# Antibody Fv mutations against a lipocalin family protein from uncultured Rikenella sp.

Target sequence: MTWEVYKTYYADEEGSEWDDEYGVAAGCQSFLIITANGTGAMEDIDEGNKHTTSFTYEIESGYVTITDSYGDTERWTVKSLTDKGLVLESICGNETLAIYYKRIK

Starting Fv, with heavy (HC) and light (LC) chains each numbered sequentially: VH: EVQLVQSGAEVKKPGESLKISCQAFGYSFSFYYIEWIRQMPGQGLEWIGLIYPKNSKTNYNENFKGQATLSADKSSSTAYLQWSSLKASDTAMYFCARQYPGLLSSGALDYWGQGTMVTVSS VL: DVVMTQTPLSLPVTPGEPASISCTSGQSLVDSYGNNYLHWYLQKPGQSPKLLIYKASKRLSGVPDRFSGSGSGTDFTLKISRVEAEDVGVYFCSQFLKRRTTFGQGTKLEIK

A model of the two together, with the target as the first chain:
Amino acid sequence: MTWEVYKTYYADEEGSEWDDEYGVAAGCQSFLIITANGTGAMEDIDEGNKHTTSFTYEIESGYVTITDSYGDTERWTVKSLTDKGLVLESICGNETLAIYYKRIK
Amino acid sequence: EVQLVQSGAEVKKPGESLKISCQAFGYSFSFYYIEWIRQMPGQGLEWIGLIYPKNSKTNYNENFKGQATLSADKSSSTAYLQWSSLKASDTAMYFCARQYPGLLSSGALDYWGQGTMVTVSS
Amino acid sequence: DVVMTQTPLSLPVTPGEPASISCTSGQSLVDSYGNNYLHWYLQKPGQSPKLLIYKASKRLSGVPDRFSGSGSGTDFTLKISRVEAEDVGVYFCSQFLKRRTTFGQGTKLEIK
Repeated sequence: MTWEVYKTYYADEEGSEWDDEYGVAAGCQSFLIITANGTGAMEDIDEGNKHTTSFTYEIESGYVTITDSYGDTERWTVKSLTDKGLVLESICGNETLAIYYKRIK
Repeated sequence: EVQLVQSGAEVKKPGESLKISCQAFGYSFSFYYIEWIRQMPGQGLEWIGLIYPKNSKTNYNENFKGQATLSADKSSSTAYLQWSSLKASDTAMYFCARQYPGLLSSGALDYWGQGTMVTVSS
Repeated sequence: DVVMTQTPLSLPVTPGEPASISCTSGQSLVDSYGNNYLHWYLQKPGQSPKLLIYKASKRLSGVPDRFSGSGSGTDFTLKISRVEAEDVGVYFCSQFLKRRTTFGQGTKLEIK
């Protein structure tokens, strides 16, 4: 499965902001690629420059835990998952980060 | 192979302006914060601010608002620090450094430029 | 801004002996998932700072095992189990709450 970022959201005590400048027209694309074997990749494309980060993942009820090749792990709340969209959320104290994906394959 | 390369050392007079560059290599420039930090001779690290090159949004240390201006040029993968009306007390080494703010973030400044020495003679 | 306080500010150490550096934050740095947003850097003489430890306890690739980080919330420690000559420099802690970075004052480690 492949997901493309179309929006991010950040909020803290001072306010909130959205970043919706993604896609070919913006020159900035970011993809989340998930395979059935518990492996995946994150692919960033910036003005034609490509960077790929591989990871392993585990799915728990309502969470995904992602482990990179350096052994660093992150756990994200699956805020929403539909046939067309995925929302991952992380909350740190009064700070919220959410990443909004559209499914592209 | 990730590298931040800063412009060369500068000697300035009080009242002059400064523009130093930080060119990024080996990664997706627009997806990382670029942070600017200065260090006066024999002193600790002072955070100046950050820019997110993807959307050009900035946060500044309140002590440097009105003096420091951060910008980024995605097409050249280069961030800039501009400093207006230099004083002798602005003599310092100026660093750029990157931080990934997204999924799988370390949350740390994992690569730093080599520094740009700025001397403001009074 | 979040104030970061380091102790000691000067740390003379005999080669082969352990060293310990404390960093105290004015606000808690732990999130609801247990991640501590506290990082350690070493600035060797004449060089840029380099990341050693991120998220309180995680060693960056290539950092020797003699470096370890611990702590949670407001109180953090960097330990060097056996100091070597190459460890000389200034150690800084940092935090990044609310998209603002602050650093501790630095701890100068010297061989004596």

All structures were modelled, and their effects on binding were predicted rather than measured.

## Trial 1: HC Y52→L + K54→I

In this model, the two CDR-H2 mutations appeared to improve binding, and the variant became the parent. HC L52 packed on target E21, whereas the tyrosine had only grazed target Y22. HC I54 gave up the lysine's hydrogen bond to the target E21 backbone and lay against G23 and C28, a small, uncharged patch that plausibly suited a compact hydrophobe.

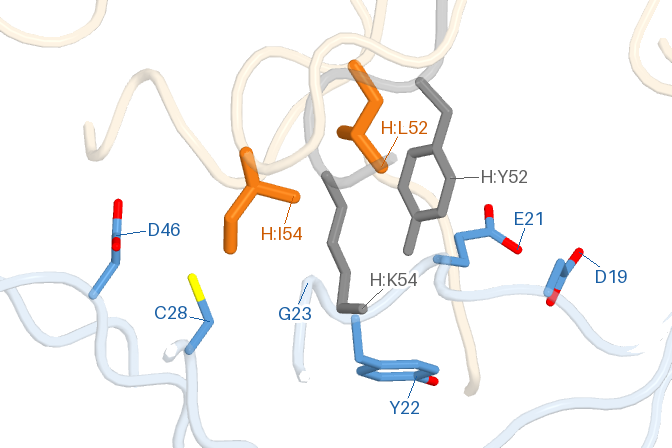
HC Y52→L and K54→I near target E21, G23 and C28, with old side chains gray, new ones orange and target residues blue. These views use one predicted model apiece and draw its polar contacts as dashes; the description keeps to bonds found in a majority of the models.

## Trial 2: HC I54→G + L103→F + S106→G + LC K58→N

With these mutations, the predicted grip was looser than the parent's. The pose shifted, and HC F103 in CDR-H3 met target Y22, L97 and I99 instead of the leucine's hydrophobic partners, M42, I66 and W76. HC G54 lost the isoleucine's packing, and LC N58 lost a salt bridge to target D72.

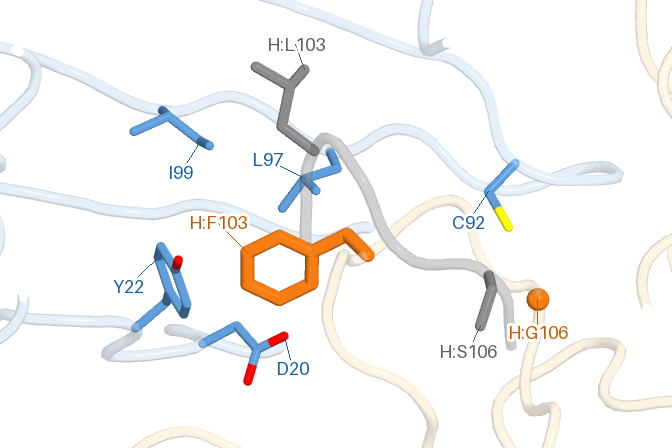
HC L103→F and S106→G near target Y22, C92 and I99, with the old binder laid onto the new pose.

## Trial 3: HC S30→G + G102→L + S105→D + LC S32→G

The variant's predicted affinity fell sharply. No reliable pose emerged, so explanations were tentative. HC G30 could not keep the serine's side-chain hydrogen bond to target D46, HC L102 added bulk to CDR-H3, and HC D105 put an acid where serine had been near target E74.

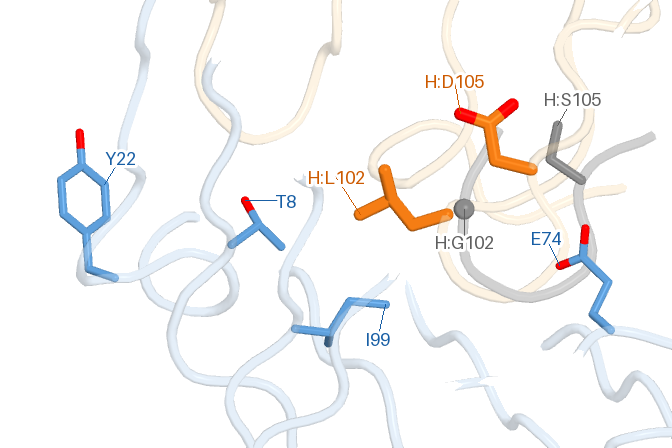
HC G102→L and S105→D with target Y22, E74 and I99.

## Trial 4: HC N55→D + LC Y33→V + Y54→K + R99→Y

Carrying these mutations, the modelled complex appeared less stable than the parent's. In CDR-L3, LC Y99 still packed on target Y10 and E21, but a hydrogen bond replaced the arginine's salt bridges to D19 and E21. HC D55 lost a hydrogen bond to the target D20 backbone. New salt bridges from LC K54 to target D68 and D72 apparently did not compensate.

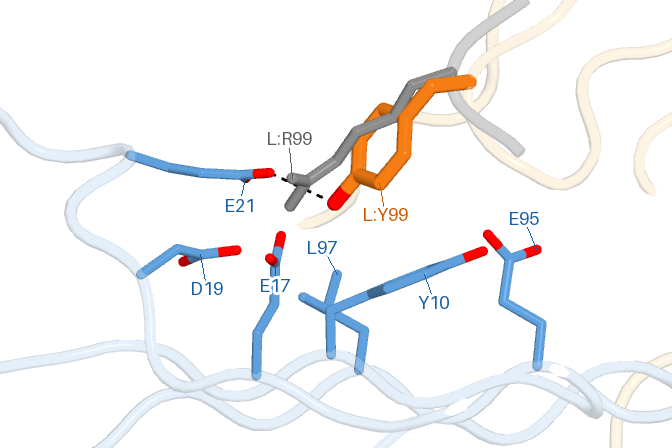
LC R99→Y with target Y10, D19 and E21.

## Trial 5: HC L52→F + N55→W + LC Y33→R

The model suggested that this set left the Fv much worse at binding. It could not be placed with confidence. The larger CDR-H2 side chains may have crowded the target's D20–E21 loop, and LC R33 put a positive charge where tyrosine had packed on target R75.

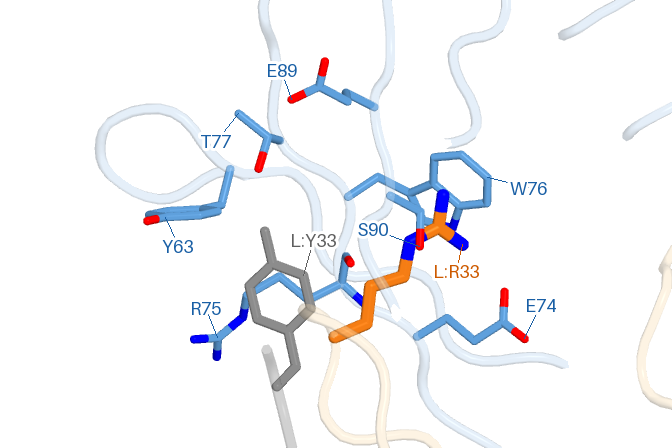
LC Y33→R near target R75, with the variant laid onto the parent's pose.

## Trial 6: LC S28→Y + L97→S

Once this pair was introduced, the Fv was expected to grip about as tightly as the parent, which was retained. LC Y28 found no lasting partner, and LC S97 lost most of the leucine's contact with target E95. Both positions seemed peripheral.

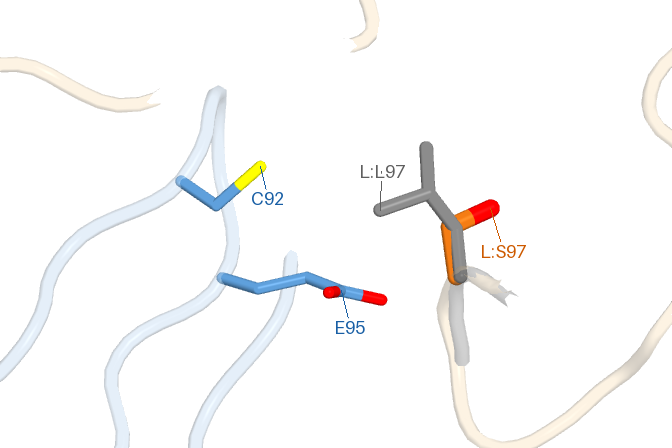
LC L97→S with target C92 and E95.

## Trial 7: HC L52→Y + S106→K + LC K58→N + R99→K

Predicted affinity increased, and this variant became the parent. HC K106 formed salt bridges with target D68 and D72, where serine had made no stable contact. That may have offset the bridge to D72 lost at LC 58. LC K99 kept the arginine's bridges to target D19 and E21, and the restored HC Y52 hydrogen-bonded to the E21 backbone, so leucine was not required there.

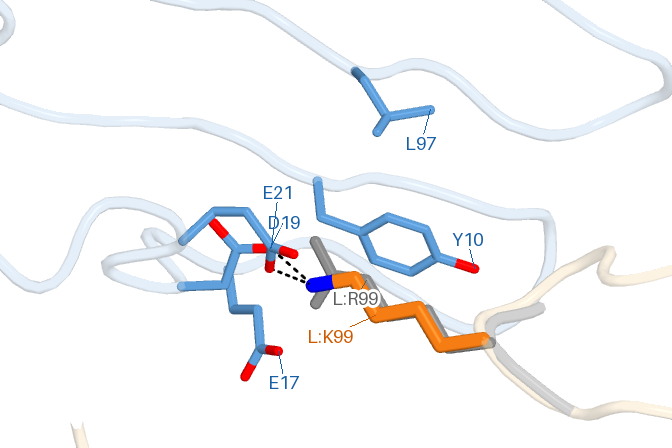
LC R99→K with target Y10, D19 and E21.

## Trial 8: HC S28→H + I54→L + LC Y33→L + Y54→L

With these substitutions, the modelled complex looked far less stable than the parent's. The mutated residues all kept their partners, and HC L54 added target Y22, so their contacts did not explain the drop. Elsewhere, HC F31 lost its packing on target C28, and HC L104 on target F55.

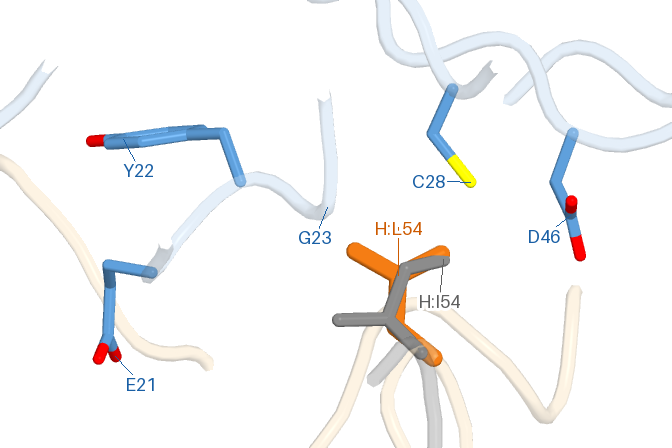
HC I54→L with target Y22, G23, C28 and D46.

## Trial 9: HC F31→Y + LC K99→G

In the model, this pair appeared to weaken binding greatly. No dependable pose was found. HC F31 in CDR-H1 had nestled among target C28, D44, I45, D46 and H51, perhaps leaving no room for a hydroxyl. Glycine at LC 99 also removed the charge that had paired with target D19 and E21.

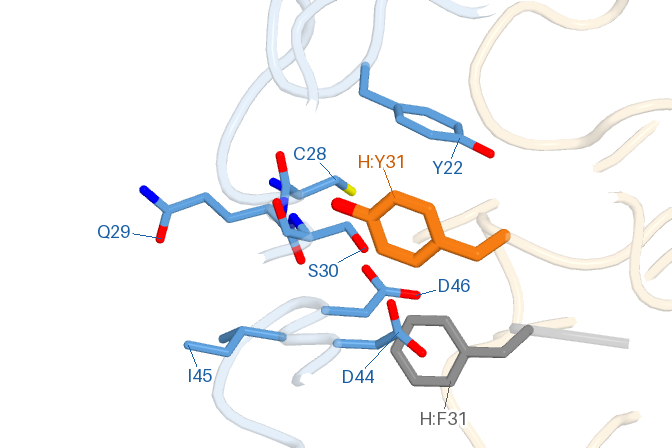
HC F31→Y with target C28, D44, I45 and D46.

## Trial 10: HC P101→Q + G107→K

After these CDR-H3 mutations, the predicted grip was tighter, and the variant became the parent. Neither new residue held a contact with the target, so direct interactions did not account for the gain. Replacing proline and glycine may have altered the loop's preferred shape, or the added charge may have suited the acidic target.

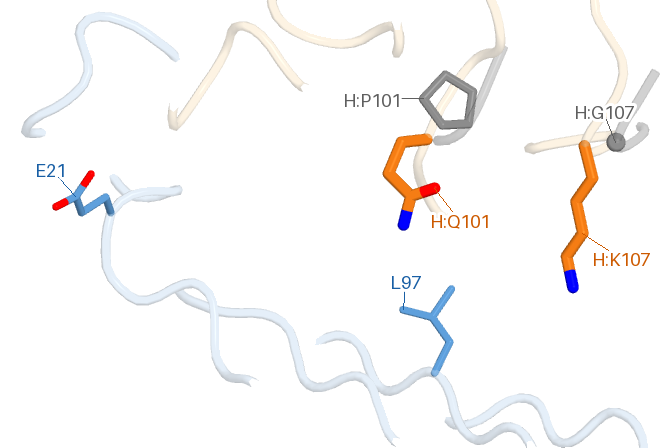
HC P101→Q and G107→K with target E21 and L97.

## Trial 11: LC N58→Q + K99→Y

The variant's computed affinity dropped steeply. The contacts offered little explanation: LC 58 still only brushed target D72, and LC 99 still packed on target Y10. As in trial 4, losing a positive charge near the target's acidic E17–E21 stretch was a possible cause.

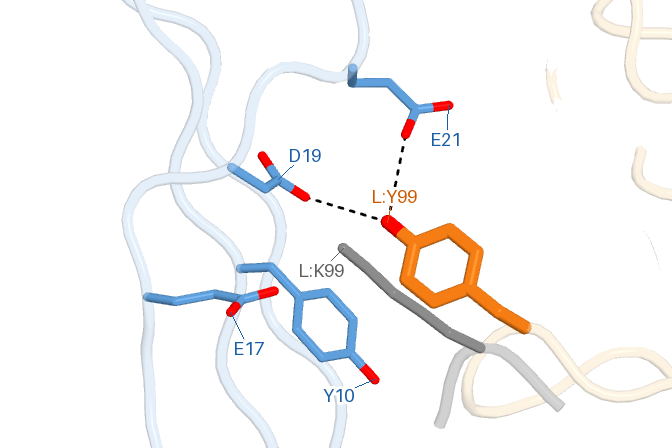
LC K99→Y with target Y10, E17, D19 and E21.

## Trial 12: HC S30→I + G102→D + L104→A + LC Y54→S

Carrying this set, the complex was predicted to be much less stable than the parent's. HC A104 lost the leucine's packing on target M42, T53 and I66, while HC D102 sat near the like charges of target D68 and E74. HC I30 lost the hydrogen bonds to target D46. The pose moved, and both HC K106 salt bridges broke.

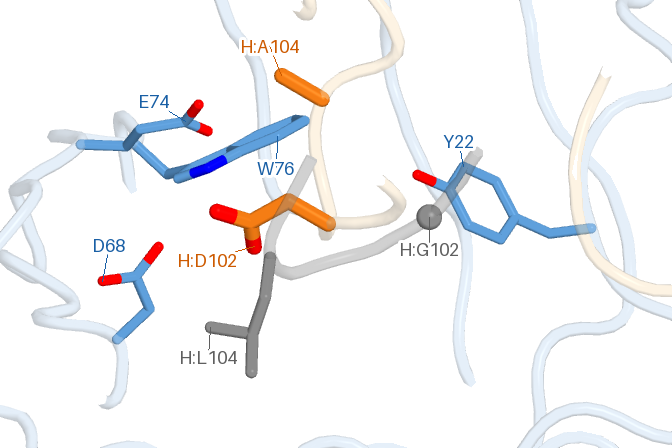
HC G102→D and L104→A near target D68, E74 and W76, with the old binder laid onto the new pose.

## Trial 13: HC S28→I + LC S32→T + Y33→D

In this model, these mutations appeared to strengthen binding, and the variant became the parent. HC I28 packed on target N49, K50 and H51, offering more nonpolar surface than the loosely engaged serine. In CDR-L1, LC T32 gained a hydrogen bond to the target I91 backbone. LC D33 gave up the tyrosine's contacts with target Y63 and T77 but hydrogen-bonded to the backbone of R75, whose charge may also have favored an acid.

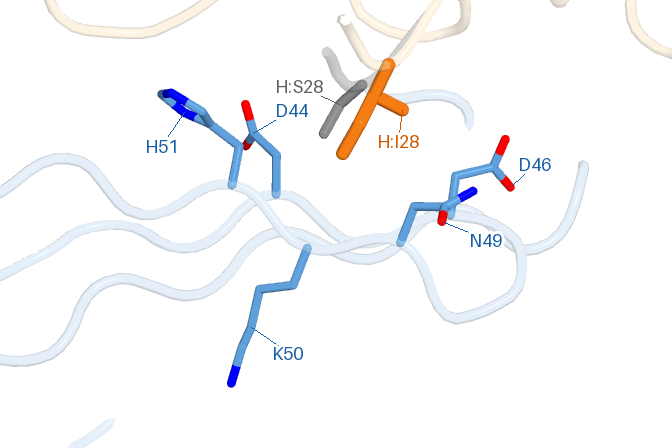
HC S28→I with target N49, K50 and H51.

## Trial 14: HC S30→T + F31→L + Q101→G + LC K98→L

With these changes, the expected grip was far looser than the parent's. HC T30 preserved the hydrogen bond to target D46, but HC L31 kept only target D44 among the phenylalanine's partners. HC G101 lost the packing on target E21 and Y22 that glutamine had acquired, and LC L98 could not replace the lysine's salt bridges to target E13 and E14.

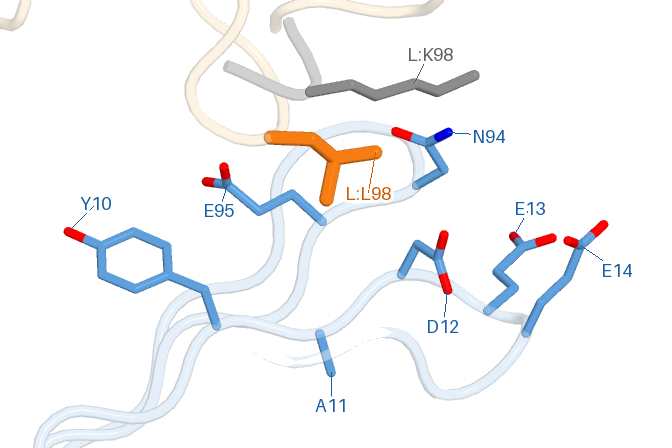
LC K98→L with target D12, E13, E14 and E95.

## Trial 15: HC L104→W + LC N35→L

Predicted affinity decreased markedly. HC W104 spread onto target M42, T67 and D68 but lost the leucine's backbone hydrogen bond to target E74, suggesting that the bulky ring displaced the loop. LC L35 also lost the asparagine's hydrogen bond to the target T73 backbone.

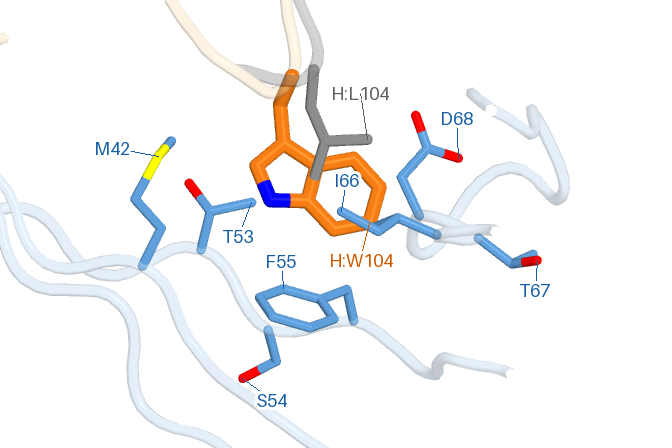
HC L104→W with target M42, F55, I66 and D68.

## Trial 16: HC F31→L + Y33→G + N59→D + LC Y54→E

Bearing these mutations, the modelled complex appeared far less stable than the parent's. The Fv shifted, and no mutated position kept a lasting contact. Gone were the HC F31 packing, HC N59's contact with target W18, and the tyrosine hydrogen bonds to target E21 and D72. The added acids may also have been repelled.

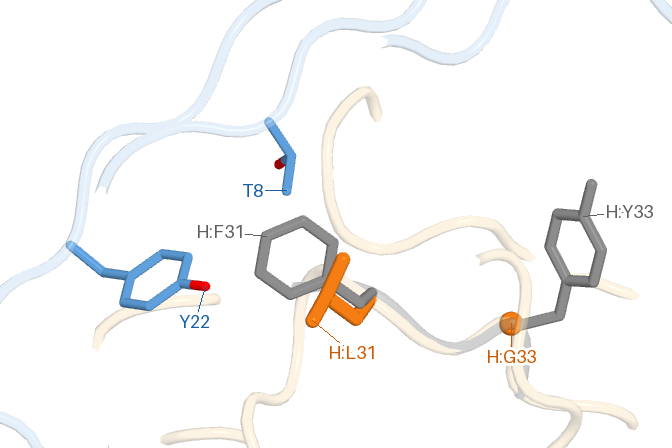
HC F31→L and Y33→G near target T8 and Y22, with the old binder laid onto the new pose.

## Trial 17: HC L103→F + L104→F

The model indicated that the two phenylalanines left the Fv worse at binding. HC F103 kept the leucine's hydrophobic partners but lost its backbone hydrogen bond to target Y22. HC F104 touched more of the target, including acidic D68 and D72, a questionable match for a nonpolar ring. HC L50 and K57 also lost contact with target W18.

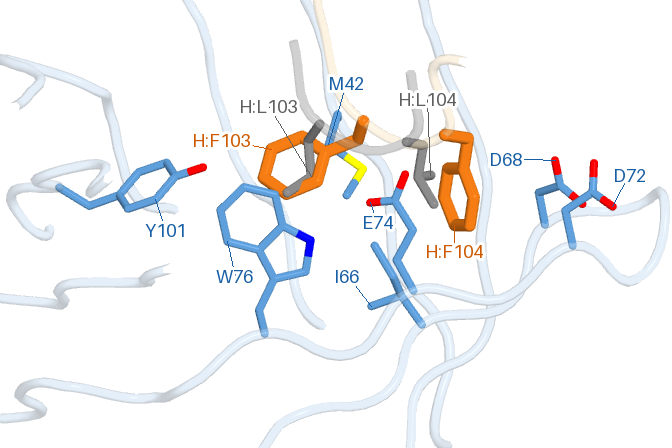
HC L103→F and L104→F with target M42, I66, E74 and W76.

## Final design

The best design came from trial 13, with a confidently modelled interface and far better predicted binding than the start. It carried HC S28→I + K54→I + P101→Q + S106→K + G107→K and LC S32→T + Y33→D + K58→N + R99→K.

Final sequence: VH: EVQLVQSGAEVKKPGESLKISCQAFGYIFSFYYIEWIRQMPGQGLEWIGLIYPINSKTNYNENFKGQATLSADKSSSTAYLQWSSLKASDTAMYFCARQYQGLLSKKALDYWGQGTMVTVSS VL: DVVMTQTPLSLPVTPGEPASISCTSGQSLVDTDGNNYLHWYLQKPGQSPKLLIYKASNRLSGVPDRFSGSGSGTDFTLKISRVEAEDVGVYFCSQFLKKRTTFGQGTKLEIK

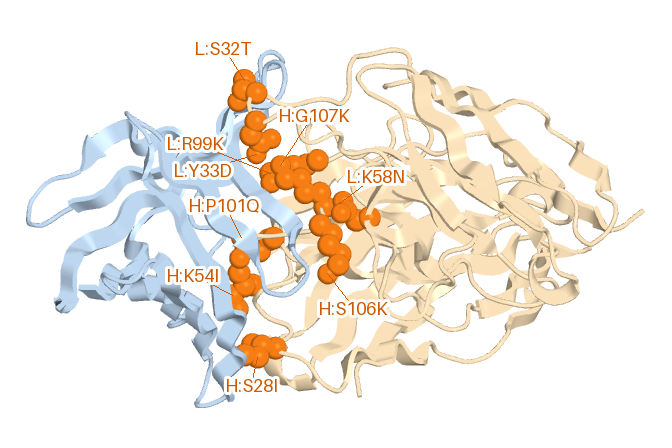
The final complex, with the target pale blue, the binder pale orange and side chains that differ from the start as orange spheres.

## What the predictions favored

Every trial combined mutations, so preferences at individual positions remained inferences.

The predictions favored leucines at HC 103 and 104 against the target's hydrophobic M42, F55, I66, W76 and I99, and phenylalanine at HC 31 against target Y22, C28, D44 and I45. Every variant that replaced one of these fared worse, even when it added contacts. Isoleucine suited HC 28, beside target N49–H51.

Around that core, the models favored hydrogen bonds from HC S30 to target D46, HC Y33 and Y52 to target E21, LC Y54 to target D72, and LC T32, D33 and N35 to the target backbone. Positive side chains suited the acidic patches: LC K98 at target E13 and E14, LC K99 at E21, LC K55 at E74, and HC K74 at D46 and E47.

The predictions argued against resizing the core residues, replacing HC G102, removing the charge at LC 98 or 99, and placing acids beside target D20, D68, D72 or E74.